Designing a nanobody against ScmD, mutation by mutation

The surface at issue on the SynChlorMet cassette protein ScmD is built from helices, nearby loops and a little strand, and it mixes hydrophobic side chains with polar and acidic ones. The binder is a 117-residue nanobody (VHH), whose variable loops are called CDR1, CDR2 and CDR3. Every structure and every effect on binding described here is computed by a predictive model, and none is measured.

Target sequence: MIKSEDKPVRNEMLVLREEFDDWAILFDPDTGEGFGLNPVSVFVWKHLDGQNTMTEITKKVLAHFDETPENAHDEINEFVENLLKKGYAGYET

Starting nanobody: EVQLVESGGGLVQPGGSLRLSCVGSGRVISTHIIGWYRQAPGQEPEFLARIKYRGRTEYADSVKGRFTISRDLAKSTVYLQMDYLKPEDTAVYYCNAQRFLLGTEAWGQGTQVTVSS

The predicted pose of the binder on its target:
Amino acid sequence: MIKSEDKPVRNEMLVLREEFDDWAILFDPDTGEGFGLNPVSVFVWKHLDGQNTMTEITKKVLAHFDETPENAHDEINEFVENLLKKGYAGYET
Amino acid sequence: EVQLVESGGGLVQPGGSLRLSCVGSGRVISTHIIGWYRQAPGQEPEFLARIKYRGRTEYADSVKGRFTISRDLAKSTVYLQMDYLKPEDTAVYYCNAQRFLLGTEAWGQGTQVTVSS
């Protein structure tokens, strides 16, 4: 379970290909799999730099997007946990 | 589990009006973006309107000025008011619920709208 103080970092081997209107595809060149991201998940992905805590990422999302749900924090955590399970993100030592 | 049920479809003459309802389970109407879509046979689904977490609305250009999305949180219901209906509005109308990062979580089963003289 990811914690609020954790500072996840994206796997640099994945290729982010941004499309029109901030949508993107996250491509894994080793497996050939593509993973679609909407504008919010692209924003979160770009903040997985090992320098932002989960709390800070959540705050930045809430500040950047003008309408967010009450459970935004839970959805952000779920998204990042899925990335961790897939090996698309990890932690710095 | 998120569930959505559409109702209010039917047969209407050109120029007429209908109000569709989308009833959502639990707190889905406030925790998701709720959208209306329609699909005619052999066509791709068409976005019509959506209502966001705090009530802001967006419309496709094709229906702007004729369709109005609204909601009643106490009844867990999102409405689509459709005015000045045309035969080309004939389709099955669906609502859906989309999560903030994780995409579409549920579709309703659809309600048929037929505009014919």
């Amino acid at each position: 379970m990811i914690k609020s103080e954790d500072k996840p970092v994206r796997n640099e081997m994945l290729v982010l290909r941004e499309e029109f209107d901030d949508w993107a595809i996250l491509f894994d060149p080793d497996t050939g799999e593509g993973f679609g991201l909407n504008p919010v998940s692209v924003f979160v992905w770009k903040h997985l730099d090992g320098q932002n805590t989960m709390t800070e990422i959540t705050k930045k999302v809430l500040a950047h997007f003008d309408e967010t749900p009450e459970n935004a924090h839970d959805e952000i955590n779920e998204f990042v946990e899925n990335l961790l399970k897939k090996g698309y993100a990890g932690y710095e030592t | 589990e998120v569930q959505l049920v559409e109702s209010g479809g039917g047969l209407v003459q050109p120029g007429g009006s209908l109000r569709l309802s989308c009833v959502g389970s639990g707190r889905v109407i406030s925790t998701h973006i709720i959208g209306w879509y329609r699909q005619a046979p052999g066509q791709e689904p068409e976005f019509l309107a959506r209502i966001k977490y705090r009530g802001r609305t967006e419309y496709a250009d094709s229906v702007k000025g004729r369709f109005t999305i609204s909601r009643d949180l106490a009844k867990s219901t999102v409405y689509l008011q459709m005015d000045y209906l045309k035969p080309e509005d004939t389709a099955v109308y669906y609502c859906n619920a989309q999560r903030f990062l994780l995409g579409t979580e549920a579709w309703g089963q659809g309600t048929q709208v037929t505009v014919s003289s």

Residues are numbered sequentially along each chain, without an antibody numbering scheme. Each round mutates the reference, meaning the best design so far, and is compared with it. The first reference is the starting nanobody, which the model cannot place on the target with confidence.

Round 1. What happens when G55L puts a bulky side chain into CDR2? Prediction: the mutation is harmful and is dropped. Neither design has a reliable pose, so contacts cannot explain the loss.

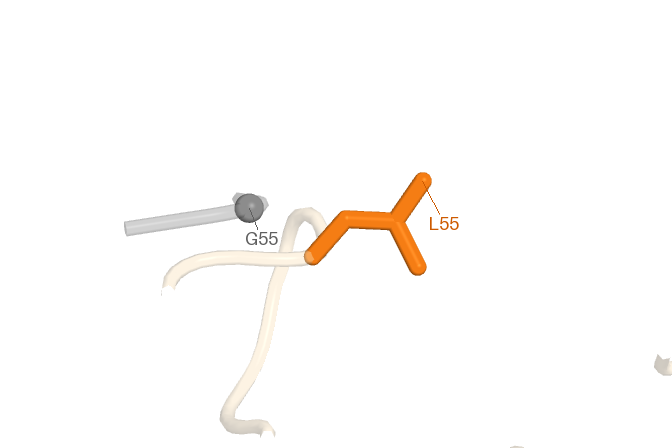
G55L has no target residue near enough to draw; in the close-ups, old side chains are gray, new ones orange and target residues blue. Throughout, dashed lines are the polar contacts of just the one model drawn; only those that persist from model to model count as bonds in the text.

Round 2. How does Y53E in CDR2 fare together with L102V in CDR3? Prediction: the pair is deleterious, and the reference stands. An aromatic ring gives way to an acid and a leucine is shortened, but the pose stays uncertain and neither mutation can be singled out.

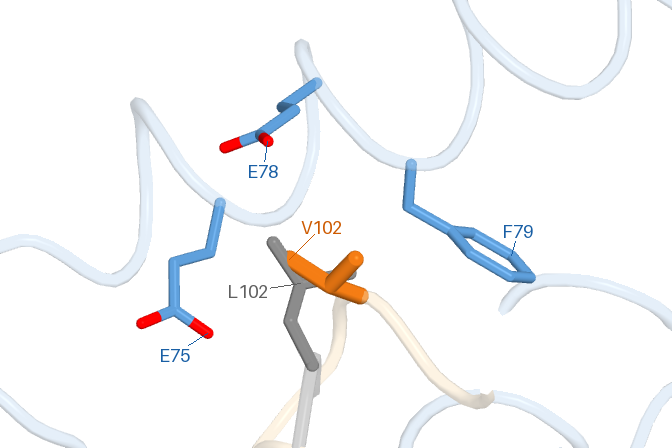
L102V is shown with target E75, E78 and F79.

Round 3. What about G55Q in CDR2 with L101M in CDR3? Prediction: the combination is neutral and is not kept. Contacts do emerge where none could be assigned before. Binder M101 rests against target V40, S41, V44, E75, I76 and F79, a largely hydrophobic patch, and makes a backbone hydrogen bond to S41. Binder Q55 finds no consistent partner.

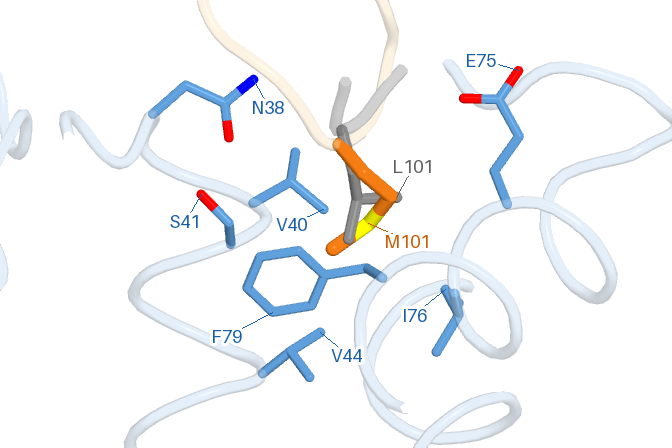
L101M is shown with target V40, S41, V44, E75, I76 and F79.

Round 4. What does a positive charge in CDR1, from T31K, do? Prediction: it is harmless, but offers no gain and is left behind. With threonine or lysine, the nanobody's placement remains unresolved.

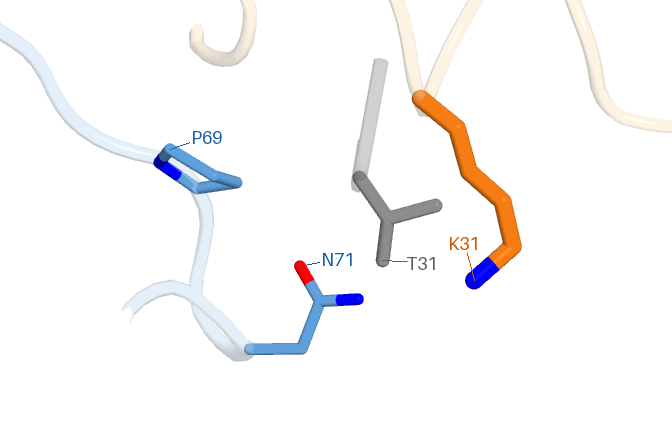
T31K is shown with target P69 and N71.

Round 5. Does it matter if R54K exchanges one basic residue for another in CDR2? Prediction: the exchange is neutral, so arginine stays. Binder K54 lies against target E67 and forms a backbone hydrogen bond with it, though the reference offers no dependable pose for comparison.

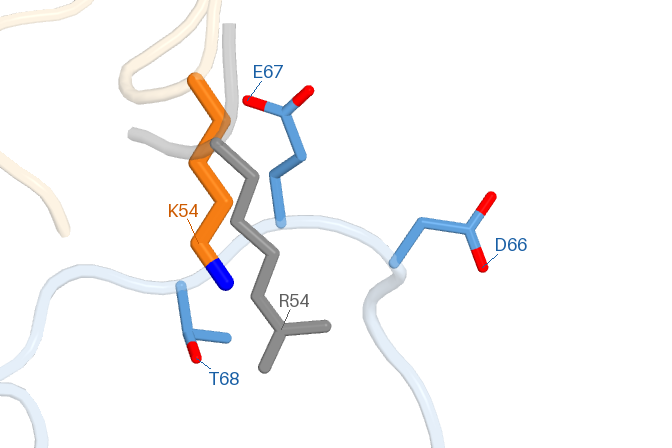
R54K is shown with target D66, E67 and T68.

Round 6. What follows when F100H gives CDR3 a smaller, more polar ring? Prediction: the mutation is harmful and is discarded. Hydrophobic character may matter here, but without a settled pose on either side, that is only an inference.

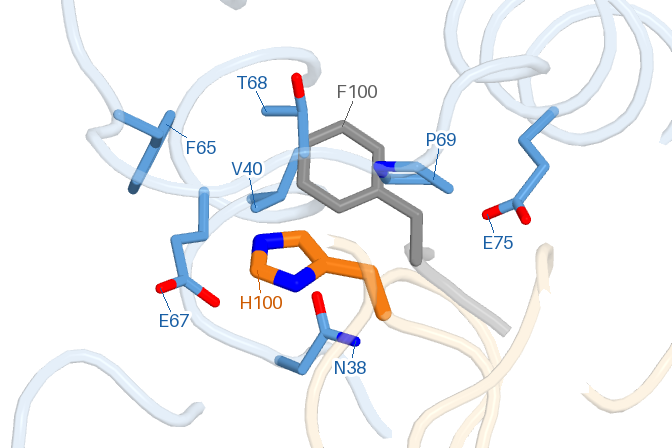
F100H is shown with target N38, V40, F65, P69 and E75.

Round 7. How does the design respond when R27A removes a charge from CDR1? Prediction: the loss is harmless, and the reference is unchanged. Neither version docks convincingly, so this says little about what arginine could do in a formed interface.

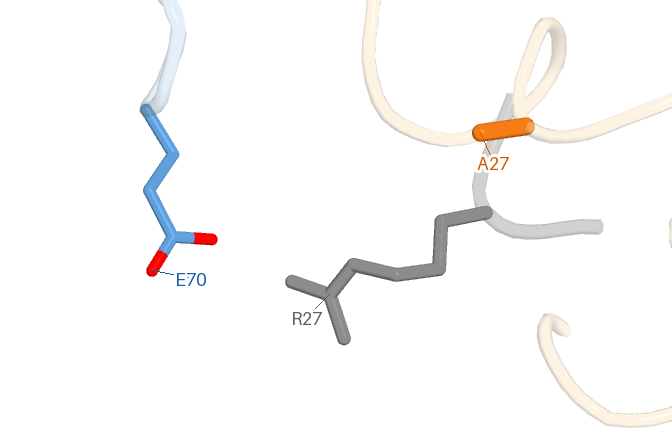
R27A is shown with target E70.

Round 8. What if Y53Q replaces the CDR2 tyrosine with an uncharged amide? Prediction: the replacement is deleterious and is rejected. There are no trustworthy contacts to compare, but this single mutation suggests that tyrosine supplies something glutamine lacks.

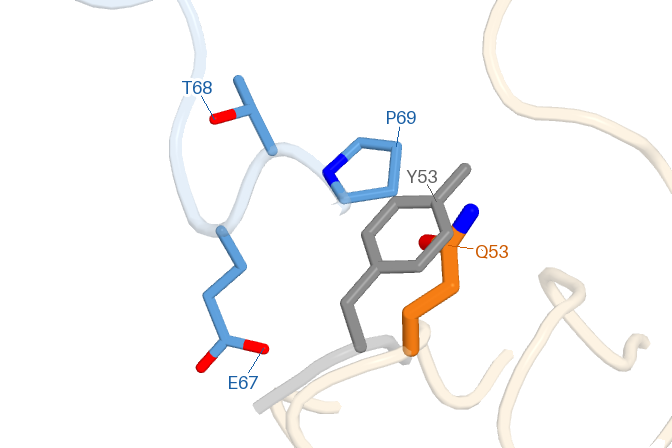
Y53Q is shown with target E67, T68 and P69.

Round 9. What comes of R99K and F100P, side by side in CDR3? Prediction: together they are harmful, and both are dropped. Proline removes a ring capable of broad packing and a backbone hydrogen-bond donor, yet the pose is still undefined and the lysine could share the blame.

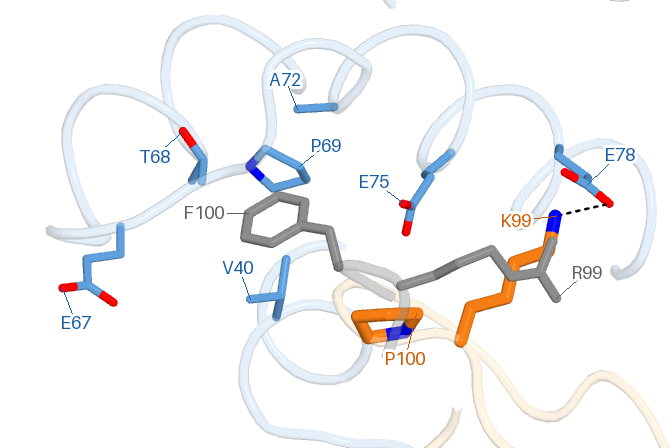
R99K and F100P are shown with target V40, P69, A72, E75 and E78.

Round 10. And F100L, which trades the aromatic ring for an aliphatic side chain? Prediction: this one is neutral and is not adopted. The pose remains unclear. Since leucine is tolerated where histidine is not, the position may prefer a sizeable hydrophobic group.

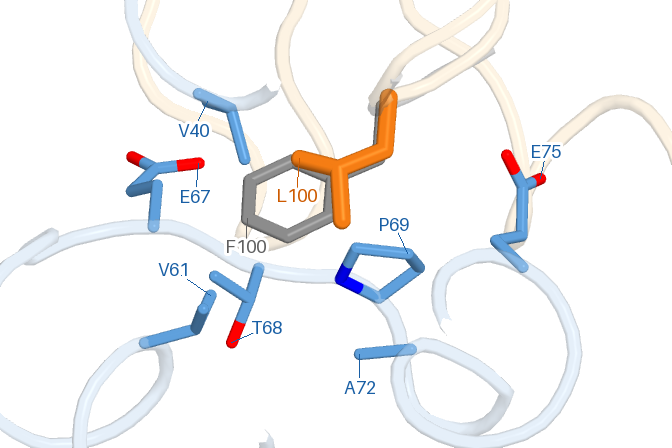
F100L is shown with target V40, V61, P69, A72 and E75.

Round 11. What does L101V, a shorter side chain in CDR3, do on its own? Prediction: it is beneficial, and the mutant becomes the reference. The model now places the nanobody with confidence. Binder V101 sits against target V40, S41, E75, I76 and F79, with backbone hydrogen bonds to N38 and E75.

Methionine reaches much the same patch in round 3, alongside G55Q, with no gain. One reading is that compact, beta-branched valine fills the space while favoring an extended backbone that can bond to the target.

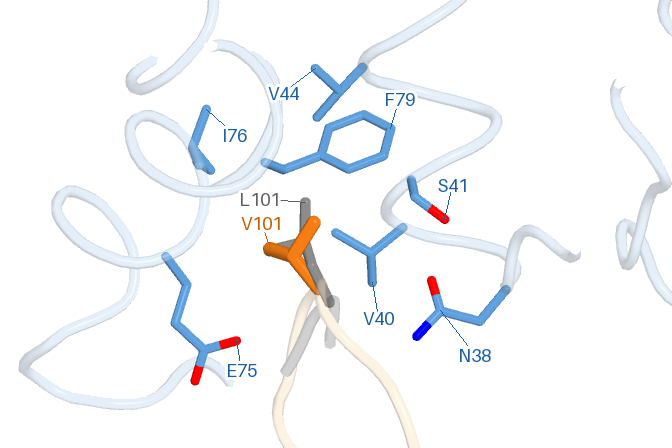
L101V is shown with target N38, V40, S41, E75, I76 and F79.

Round 12. With V101 in place, what is the effect of Y53H in CDR2 plus F100V in CDR3? Prediction: the pair is strongly deleterious and is discarded. In the reference, binder Y53 lies along target E67, T68 and P69, with a backbone hydrogen bond to E67. Binder F100 nestles among target V40, V61, F65, T68, P69 and A72, with backbone hydrogen bonds to N38 and E75. The mutant has no reliable pose. Shrinking both side chains probably removes too much packing, though their shares cannot be separated.

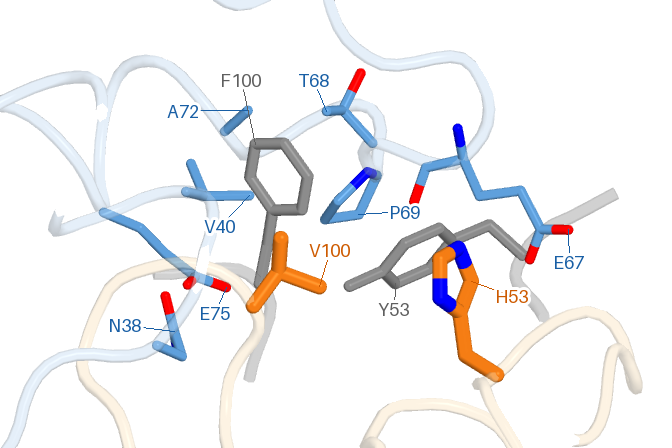
Y53H and F100V are shown with target V40, E67, T68, P69 and A72.

Round 13. What changes when S30T adds a methyl group in CDR1? Prediction: the mutation is neutral, and serine is retained. Neither residue touches the target consistently, which would explain the indifference.

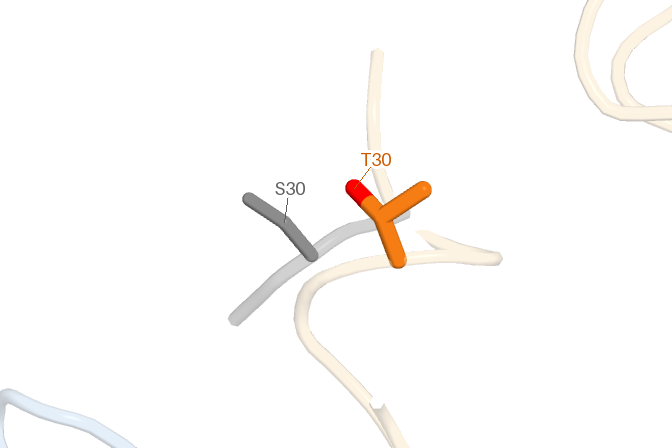
S30T is shown with no target residue close enough to draw.

Round 14. How do R54S in CDR2 and G103A in CDR3 perform together? Prediction: the pair is helpful, and both mutations join V101 in the new reference. Binder R54 lies against target E67 and makes a backbone hydrogen bond to it. S54 keeps that bond and adds another to E67, as suits a short hydroxyl side chain beside an acid. Binder G103 only grazes target N38, whereas A103 presses against W23, G36 and L37, a plausible home for a methyl group.

The surroundings shift too. Binder T31 now meets target N71, and binder F100 gains packing with target E75 and I76 while leaving F65. Binder Y53 loses its backbone bond to target E67, and binder R99 stops packing against target E75. Neither mutation is tested alone, so the credit belongs to the pair.

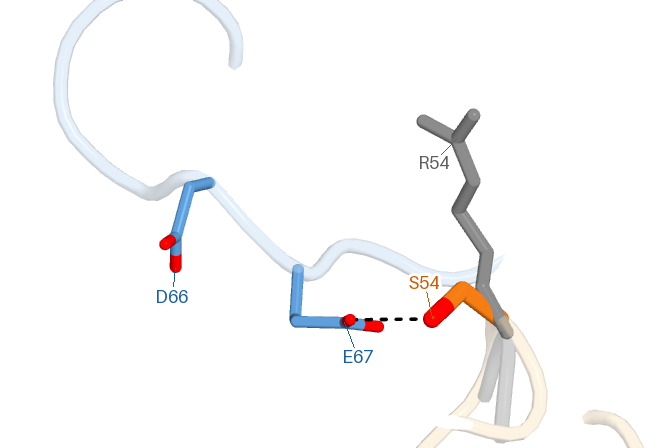
R54S is shown with target D66 and E67.

Round 15. What does Y53L do, keeping a hydrophobic group in CDR2 without the ring? Prediction: it is very harmful, so tyrosine stays. Binder Y53 covers target E67, T68 and P69, and with leucine the model can no longer settle on a pose. Glutamate, glutamine and histidine also appear only in worse designs, although two of them have partner mutations. The likely lesson is that this loop wants a broad aromatic face, since such rings stack well against proline.

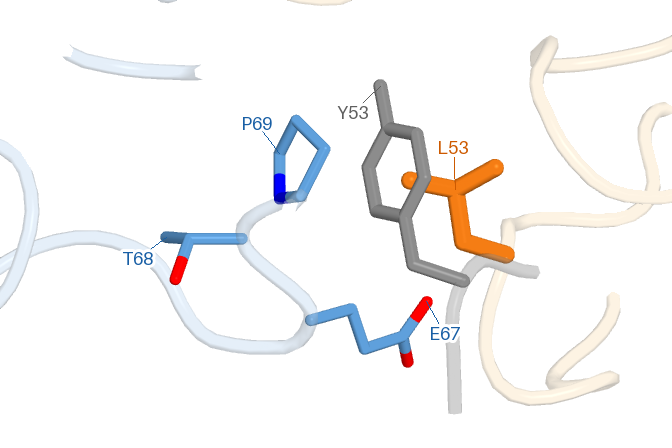
Y53L is shown with target E67, T68 and P69.

Round 16. What results from R56S, another serine in CDR2? Prediction: it is harmless but no improvement, and it is not carried forward. Binder R56 just brushes target D66 and E67, while S56 hydrogen-bonds to E67. The new bond may simply offset the lost attraction between opposite charges.

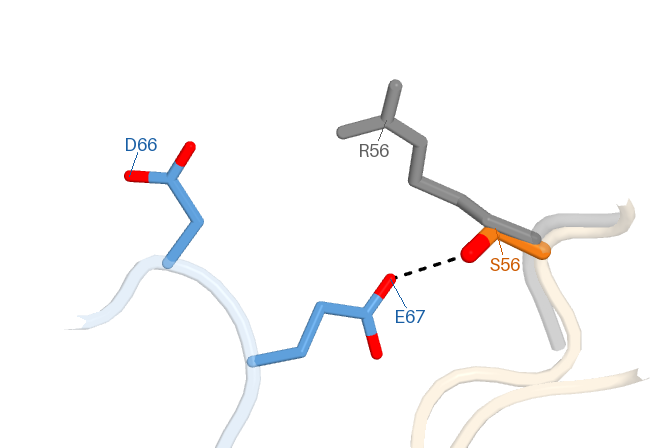
R56S is shown with target D66 and E67.

Round 17. What happens when L102F brings another ring into CDR3? Prediction: the mutation is highly beneficial, and it is kept. Binder L102 packs only against target F79, while F102 spans E78, F79 and N82 and preserves the backbone hydrogen bond to N38. Elsewhere, binder T31 reaches target E70, and binder Y53 recovers its backbone bond to target E67. The larger, flatter side chain probably covers more of the helix and steadies the whole pose. Valine here, in a worse design in round 2, fits that view, though Y53E clouds the comparison.

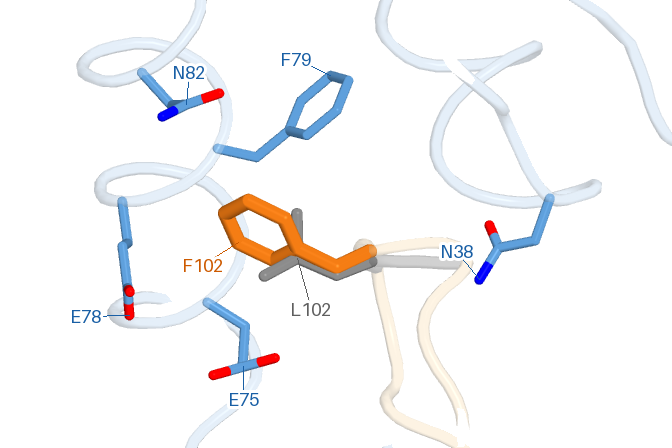
L102F is shown with target N38, E75, E78, F79 and N82.

The best design overall carries R54S, L101V, L102F and G103A. It is predicted to be far better than the start, and its modelled interface is confident.

Final nanobody: EVQLVESGGGLVQPGGSLRLSCVGSGRVISTHIIGWYRQAPGQEPEFLARIKYSGRTEYADSVKGRFTISRDLAKSTVYLQMDYLKPEDTAVYYCNAQRFVFATEAWGQGTQVTVSS

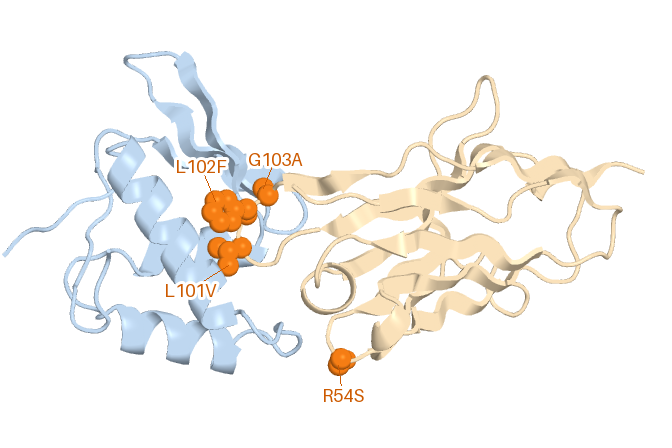
The final complex has the target in pale blue, the binder in pale orange and the side chains that differ from the start as orange spheres.

Against this target, the predictions favor a hydrophobic run in CDR3 whose backbone bonds to target N38 and S41. Binder position 100 suits a large nonpolar residue, with phenylalanine contacting target V40, V61, T68, P69, A72, E75 and I76. Position 101 suits compact valine against target V40, I76 and F79, and position 102 suits an aromatic ring across target E78, F79 and N82. Alanine at 103 reaches toward target W23 and L37.

In CDR2, the predictions favor tyrosine at 53 over target E67 to P69, with serine at 54 bonding to E67, though the support for S54 and A103 is joint. Around this core, binder R27 forms a modelled salt bridge with target E70, binder R56 with target D66 and E67, and binder R99 with target E75 and E78. These charges complement the acidic rim but are not shown to be essential, as R27A and R56S are neutral in earlier designs. The changes to avoid, on these predictions, are replacing Y53, putting a polar or small residue at 100, and placing leucine at 55.